Q: The target is a putative nitrogen fixation-like protein from Magnetofaba australis, possibly just one domain of it.

Target sequence: MIFLTESRYTPQERKSMKVAITSQNRKSVTQHAGKCRNYWLYTVEAGVVVNKELLELPMGQAFHDWPHGQPHPIDGVDLYITASVGQGLRNRLAQNGTHVVITEQTDLELALEEGLASLAAE

Starting minibinder, 69 residues: MKFLKRYKKRENGKYVFYDIFYVENAKSGKPYFVYENISKDGKNIIEIRGIGLYEELKDAEKKAEELVQ

Here is the predicted structure of the unmutated complex.
């Protein structure tokens, strides 16, 4: 049977990748990801940054302080970039299917390029 | 982006790979990217660390050789 009511809506044509970079000072990549409350969130489509926004969490709500089992704003990201990460947070991100990249870069744009390239390496 | 070279060692029961890639039009002007890739089985990467970006292949190779020793 091929008479389907094909939707004019084509959800796959806007496939995007969500990237988080820990940035407590909002200017560079931050050490100690579990204590970090500020993230630069990038939406990347076909290798191009199409959105960049700052996520700021209240004091006492860093990821390592976050209640076990409750949704966190970064749970849906595809790529998480940071200068260091504890095993607990790494395990949670892995359970969500998030790729974690540790970077020696302090420059946000270089860290983003490095992290995205690591996923495209084939 | 093009894979160029892999340096390999075993450490703490895991494979440690230092991989060099060439990235066309890298924004930094340093197209040789070196990553540390960790694997338990030699096939699936479980940890990725960006080591550095290098202008010349020889510098990327020197770093990877230093780390794999």
């Amino acid at each position: 049977m091929i008479f389907l009511t094909e939707s004019r809506y084509t959800p796959q044509e806007r496939k995007s990748m969500k990237v988080a970079i820990t940035s407590q000072n909002r200017k560079s990549v931050t050490q100690h990801a579990g204590k970090c409350r500020n993230y630069w969130l990038y939406t990347v489509e076909a290798g191009v940054v199409v959105n960049k926004e700052l996520l700021e969490l209240p004091m006492g709500q860093a990821f390592h302080d976050w209640p076990h089992g409750q949704p966190h704003p970064i749970d849906g990201v595809d790529l998480y970039i940071t200068a260091s990460v504890g095993q607990g947070l790494r395990n949670r991100l892995a359970q969500n299917g998030t790729h974690v990249v540790i970077t020696e870069q302090t420059d946000l744009e270089l860290a983003l390029e490095e992290g995205l390239a690591s996923l495209a390496a084939e | 982006m093009k894979f160029l070279k892999r340096y390999k060692k075993r450490e703490n029961g895991k494979y440690v790979f230092y991989d060099i890639f060439y990235v066309e039009n890298a924004k930094s002007g340093k197209p040789y990217f070196v990553y540390e890739n960790i694997s338990k089985d030699g096939k699936n990467i479980i940890e990725i660390r960006g080591i550095g970006l290098y202008e010349e292949l020889k510098d990327a190779e020197k770093k990877a050789e230093e780390l794999v020793q």

How does the binder sit?

A: Its fourth strand pairs with the target's backbone, Ile48 bonding to target Ile102 and Gly50 to Ile102 and Glu104. Binder Arg49 forms a salt bridge with that Glu104. Binder Met1, Phe21, Lys27, Phe33 and Tyr35 cover the target helix from Glu113 to Ala121. All structures and binding effects here are computed, not measured, and could be mistaken.

Q: Is R49F predicted to make a better or a worse binder?

A: A far worse one, with no reliable placement on the target. Binder Arg49 lies against target Ile102 and pairs with Glu104. A rigid, uncharged ring probably suits this spot less than a flexible, positive chain.

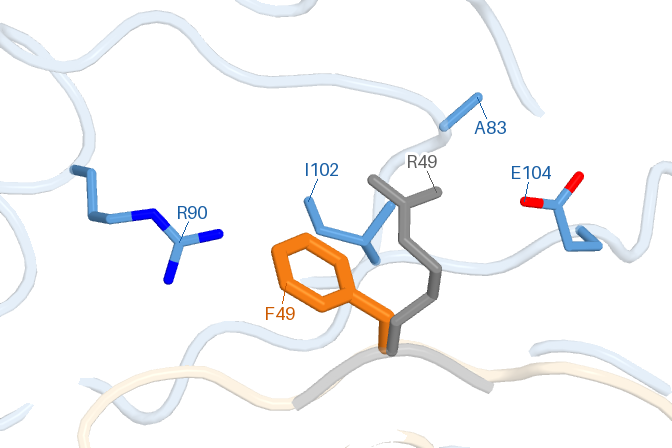
R49F overlaid on the earlier pose, with the old side chain gray, the new one orange, and target Arg90, Ile102 and Glu104 blue. Each close-up shows one of several predicted models, with close polar atoms joined by dashes; the description keeps to bonds found in a majority of the models.

Q: If M1I and G50E were the only differences from the running best, would predicted binding stay the same?

A: No, it would drop sharply, with no dependable pose. Binder Met1 covers target Ala117, Ala120 and Ala121, while Gly50 pairs with the target strand. Glutamate might crowd that pairing, but either mutation could be responsible.

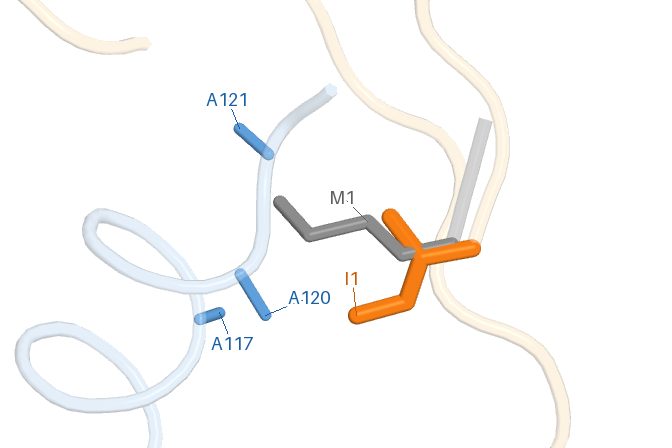
M1I overlaid on the earlier pose near target Ala117, Ala120 and Ala121.

Q: Describe the change in predicted affinity from M1I with S28D.

A: It falls steeply, and docking becomes uncertain. Branched isoleucine may fit the target's alanines less well than methionine. Binder Ser28 only grazes target Leu110 and Glu113, but an aspartate there could repel the glutamate.

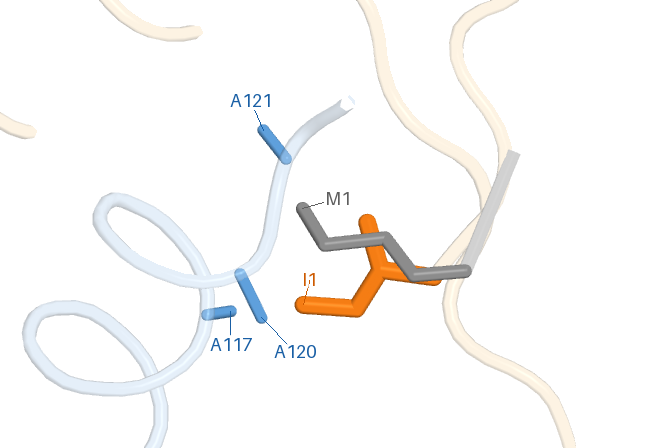
M1I beside target Ala117, Ala120 and Ala121, placed on the earlier pose.

Q: True or false: S28H with R49W would cost the binder some predicted binding.

A: True, a great deal, and no convincing complex emerges. Binder position 49 again trades its charge for a ring beside target Ile102 and Glu104. That echoes R49F, though the histidine in the binder's loop may contribute.

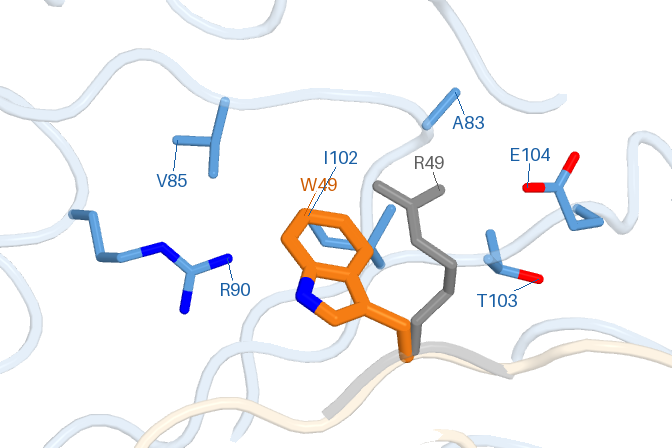
R49W overlaid on the earlier pose near target Arg90, Ile102 and Glu104.

Q: How is predicted binding affected by F21Y and E47P?

A: Very negatively, leaving the pose unresolved. Binder Phe21 touches target Ala121, and binder Glu47 rests against target Arg90. Proline lacks a backbone NH and may distort the pairing strand, while tyrosine adds a hydroxyl near a nonpolar contact.

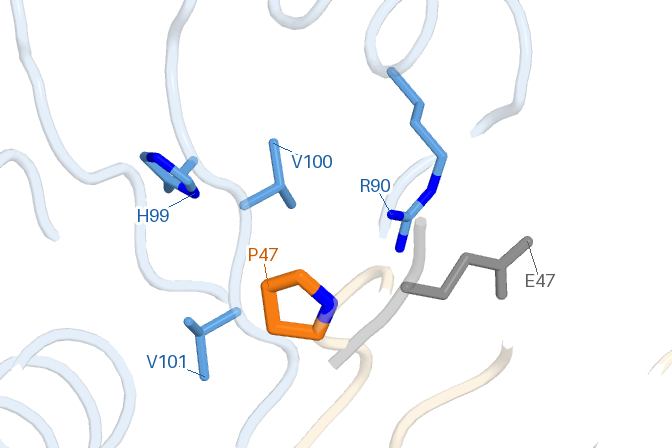
E47P overlaid on the earlier pose near target Arg90, Val100 and Val101.

Q: What happens to predicted binding with A26P and L53M?

A: It improves, and this candidate becomes the running best. Binder Met53 keeps leucine's contacts with target Gln105 and Glu114 and also reaches Leu110. Binder Pro26, like the alanine, only brushes target Glu113, but may stiffen its loop. Either could explain the gain, which comes despite binder Gly50 losing its bond to target Glu104.

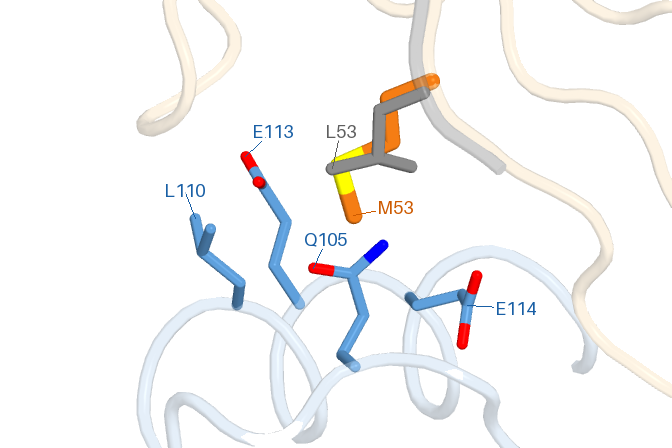
L53M with target Gln105, Leu110, Glu113 and Glu114.

Q: Does I51R make a better or a worse binder in the predictions?

A: A better one, so it is carried forward. Binder Ile51 hardly meets target Glu104 and Glu114, whereas arginine forms a salt bridge with Glu104. Binder Arg49 gives up its own bridge, suggesting that position 51 is better placed to serve that charge.

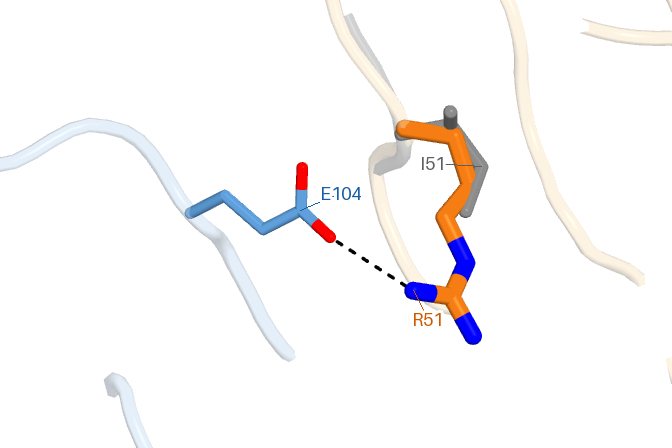
I51R with target Glu104.

Q: With Y35W as the only change, would predicted binding hold?

A: No, it would decrease. Binder Tyr35 lies against target Glu114 and Ser118 and hydrogen-bonds to their backbone. Tryptophan touches Ala117 and Ser118 without those bonds, and may be too bulky here.

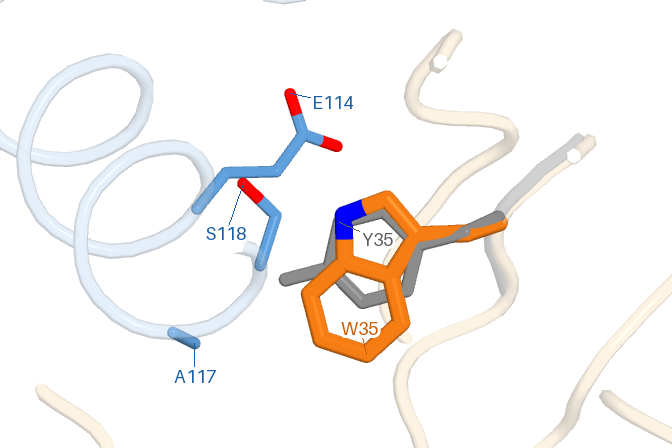
Y35W with target Glu114, Ala117 and Ser118.

Q: How does predicted affinity change with G50P and M53S?

A: It falls heavily, with no trustworthy pose. Proline could disrupt the backbone pairing between binder Gly50 and target Ile102. Serine is probably too short to replace binder Met53 against target Gln105, Leu110 and Glu114.

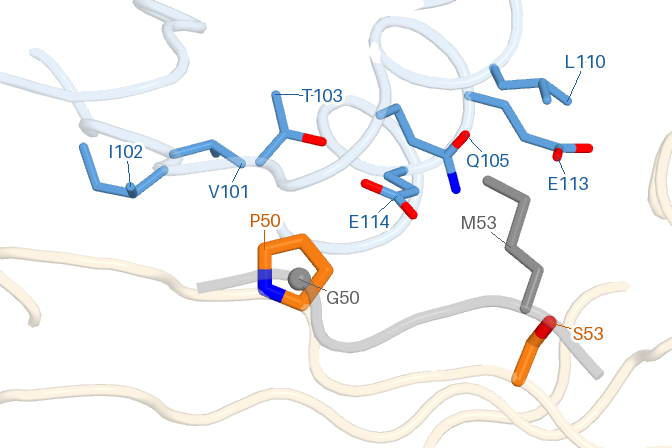
G50P and M53S with target Ile102, Gln105, Leu110 and Glu114.

Q: True or false: F33V with Y35M would lose predicted binding.

A: True, by a wide margin. Binder Val33 retains target Ala117 but loses phenylalanine's reach to Glu113 and Glu114. Binder Met35 still touches target Glu114 and Ser118, without tyrosine's hydrogen bonds. Nearby contacts rearrange, but apparently cannot make up for both rings.

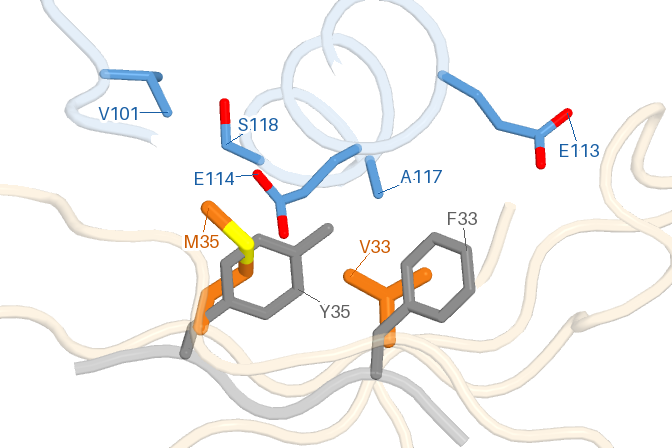
Y35M and F33V with target Glu113, Glu114, Ala117 and Ser118.

Q: How do Y35I and N37F affect predicted binding?

A: Positively, giving a new running best. Binder Ile35 keeps only the contact with target Ser118, but Phe37 settles against target Ala121 and Glu122, where asparagine had no steady partner. Binder Ile45 and Ile48 also reach Glu122, while Met53 leaves target Glu114. The extended packing plausibly outweighs tyrosine's lost bonds, though neither mutation appears alone.

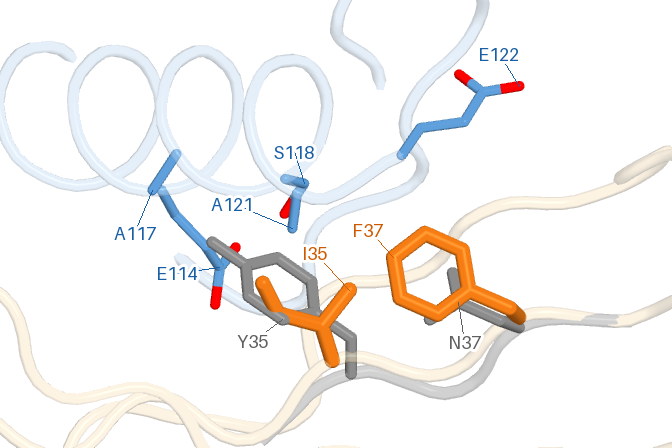
Y35I and N37F with target Ser118, Ala121 and Glu122.

Q: What happens to predicted binding if we go with F33L?

A: It is roughly unchanged, so the running best keeps Phe33. Leucine holds target Ala117 but lets go of Glu113, as does binder Lys27. Binder Ser28 and Met53 pick up Glu113, and binder Glu47 gains a salt bridge with target Arg90, which may balance the losses.

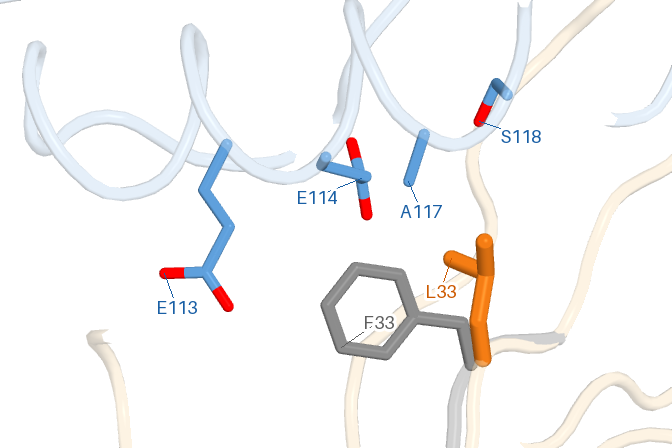
F33L with target Glu113, Glu114 and Ala117.

Q: Are V23R and R49G expected to give a better or a worse binder?

A: A much worse one, which cannot be placed with confidence. Binder Val23 only skims target Glu113, and arginine may not fit there. Binder Arg49 still lies against target Ile102, and glycine would remove that contact and could loosen the strand.

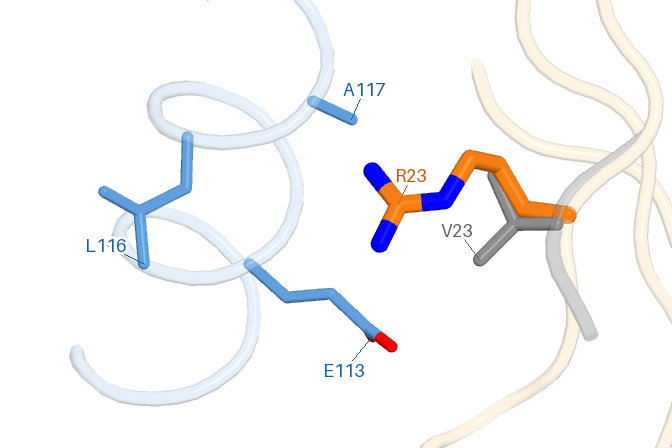
V23R overlaid on the earlier pose near target Glu113, Leu116 and Ala117.

Q: Would predicted binding remain the same with M1R and K27E?

A: No, it would decrease. Binder Arg1 bonds to the backbone of target Ala117 and still touches Ala120, but loses Ala121, as do binder Phe21 and Phe37. Binder Glu27 keeps lysine's backbone bond to target Glu113, while bringing a like charge. Thinner packing or repulsion could explain the decline.

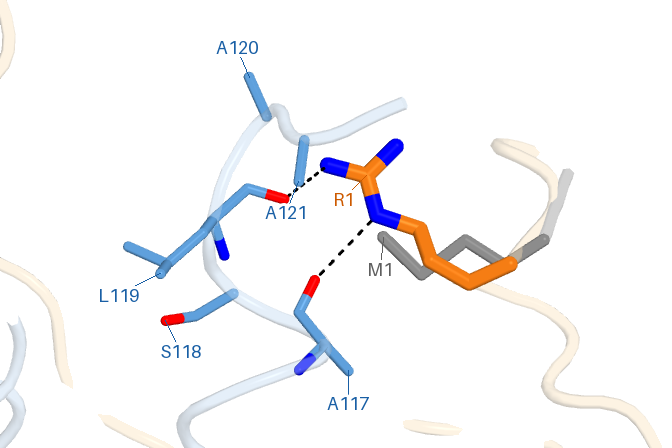
M1R with target Ala117, Ala120 and Ala121.

Q: Describe what I35K and G52K do to predicted affinity.

A: It plunges, and no clear binding mode remains. Binder Ile35 touches target Ser118, and binder Gly52 bonds through its backbone to target Glu114. Lysines might seem to suit this acidic surface, but there may be too little room for them.

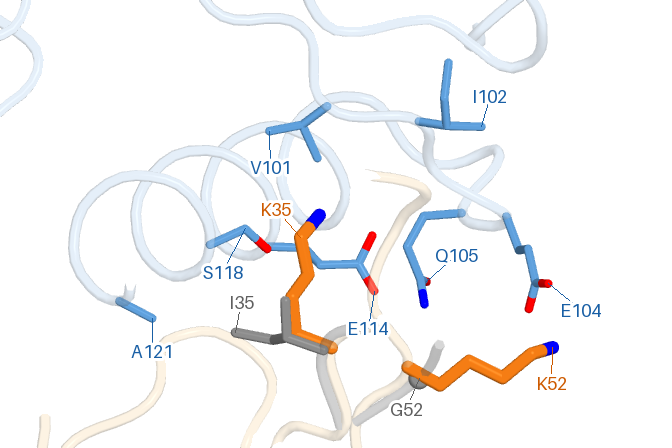
I35K and G52K overlaid on the earlier pose near target Glu104, Glu114 and Ser118.

Q: True or false: F37L with G52V would weaken predicted binding.

A: True, severely, with the pose left in doubt. Leucine may cover target Ala121 and Glu122 less well than binder Phe37 does. Valine, like lysine, could obstruct binder Gly52's close approach to target Glu114.

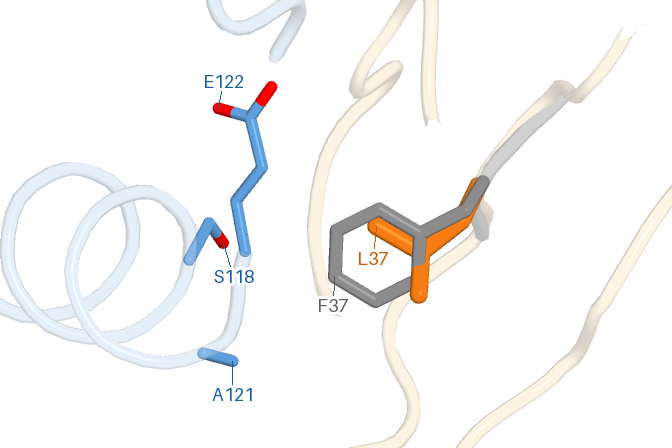
F37L overlaid on the earlier pose near target Ser118, Ala121 and Glu122.

Q: How does predicted binding respond to E47Y and R49E?

A: Very negatively, and the pose shifts. Binder Tyr47 keeps the contact with target Arg90 and adds Ile102. Binder Glu49 still touches Ile102, but puts a negative charge near target Glu104, and that repulsion is a likely contributor.

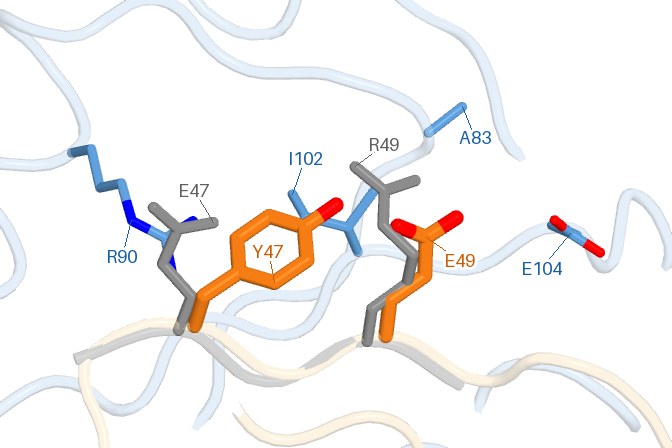
R49E and E47Y with target Arg90, Ile102 and Glu104.

Q: What happens to predicted binding with F33D and E47Q?

A: It gets far weaker, with no credible docking. Aspartate replaces binder Phe33, whose ring covers target Glu113 and Ala117, with a short acid facing an acidic helix. Glutamine at binder position 47 also removes a charge complementary to target Arg90, so the blame may be shared.

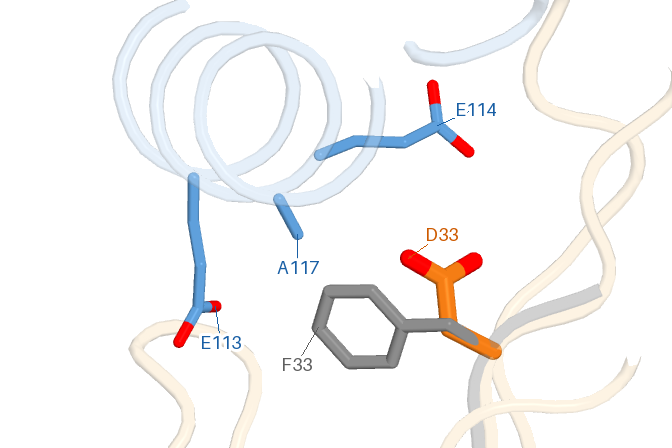
F33D overlaid on the earlier pose near target Glu113, Glu114 and Ala117.

Q: Which design comes out best overall?

A: The one carrying A26P, Y35I, N37F, I51R and L53M. It is predicted to bind far better than the start, with a confidently modelled interface.

Final sequence: MKFLKRYKKRENGKYVFYDIFYVENPKSGKPYFVIEFISKDGKNIIEIRGRGMYEELKDAEKKAEELVQ

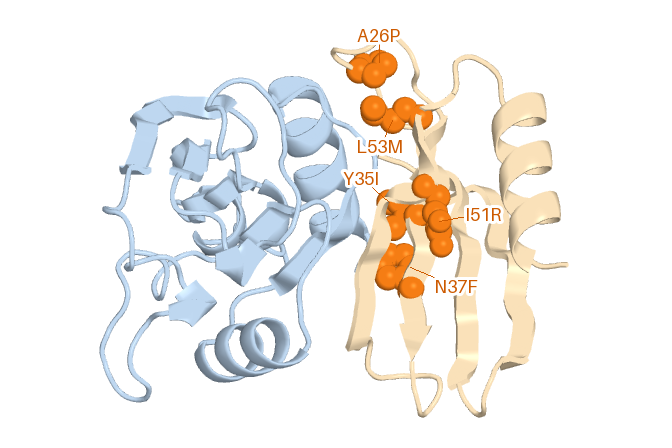
The final complex, with the target pale blue, the binder pale orange and the side chains that differ from the start as orange spheres.

Q: What does this target want from a binder?

A: The predictions favor a strand that pairs with target Ile102 through binder Ile48 and Gly50, with Arg49 lying against Ile102 and Arg51 meeting Glu104. Along the target helix, they favor nonpolar side chains: binder Met53 at Leu110, phenylalanine or leucine at position 33 over Ala117, Ile35 at Ser118, and Met1, Phe21 and Phe37 around Ala121.

They disfavor a ring at binder position 49, tryptophan at 35, prolines in the pairing strand, side chains in place of Gly50 or Gly52, and acids near target Glu104, Glu113 or Glu114. Only the first two warnings rest on single mutations; the others are inferred from pairs.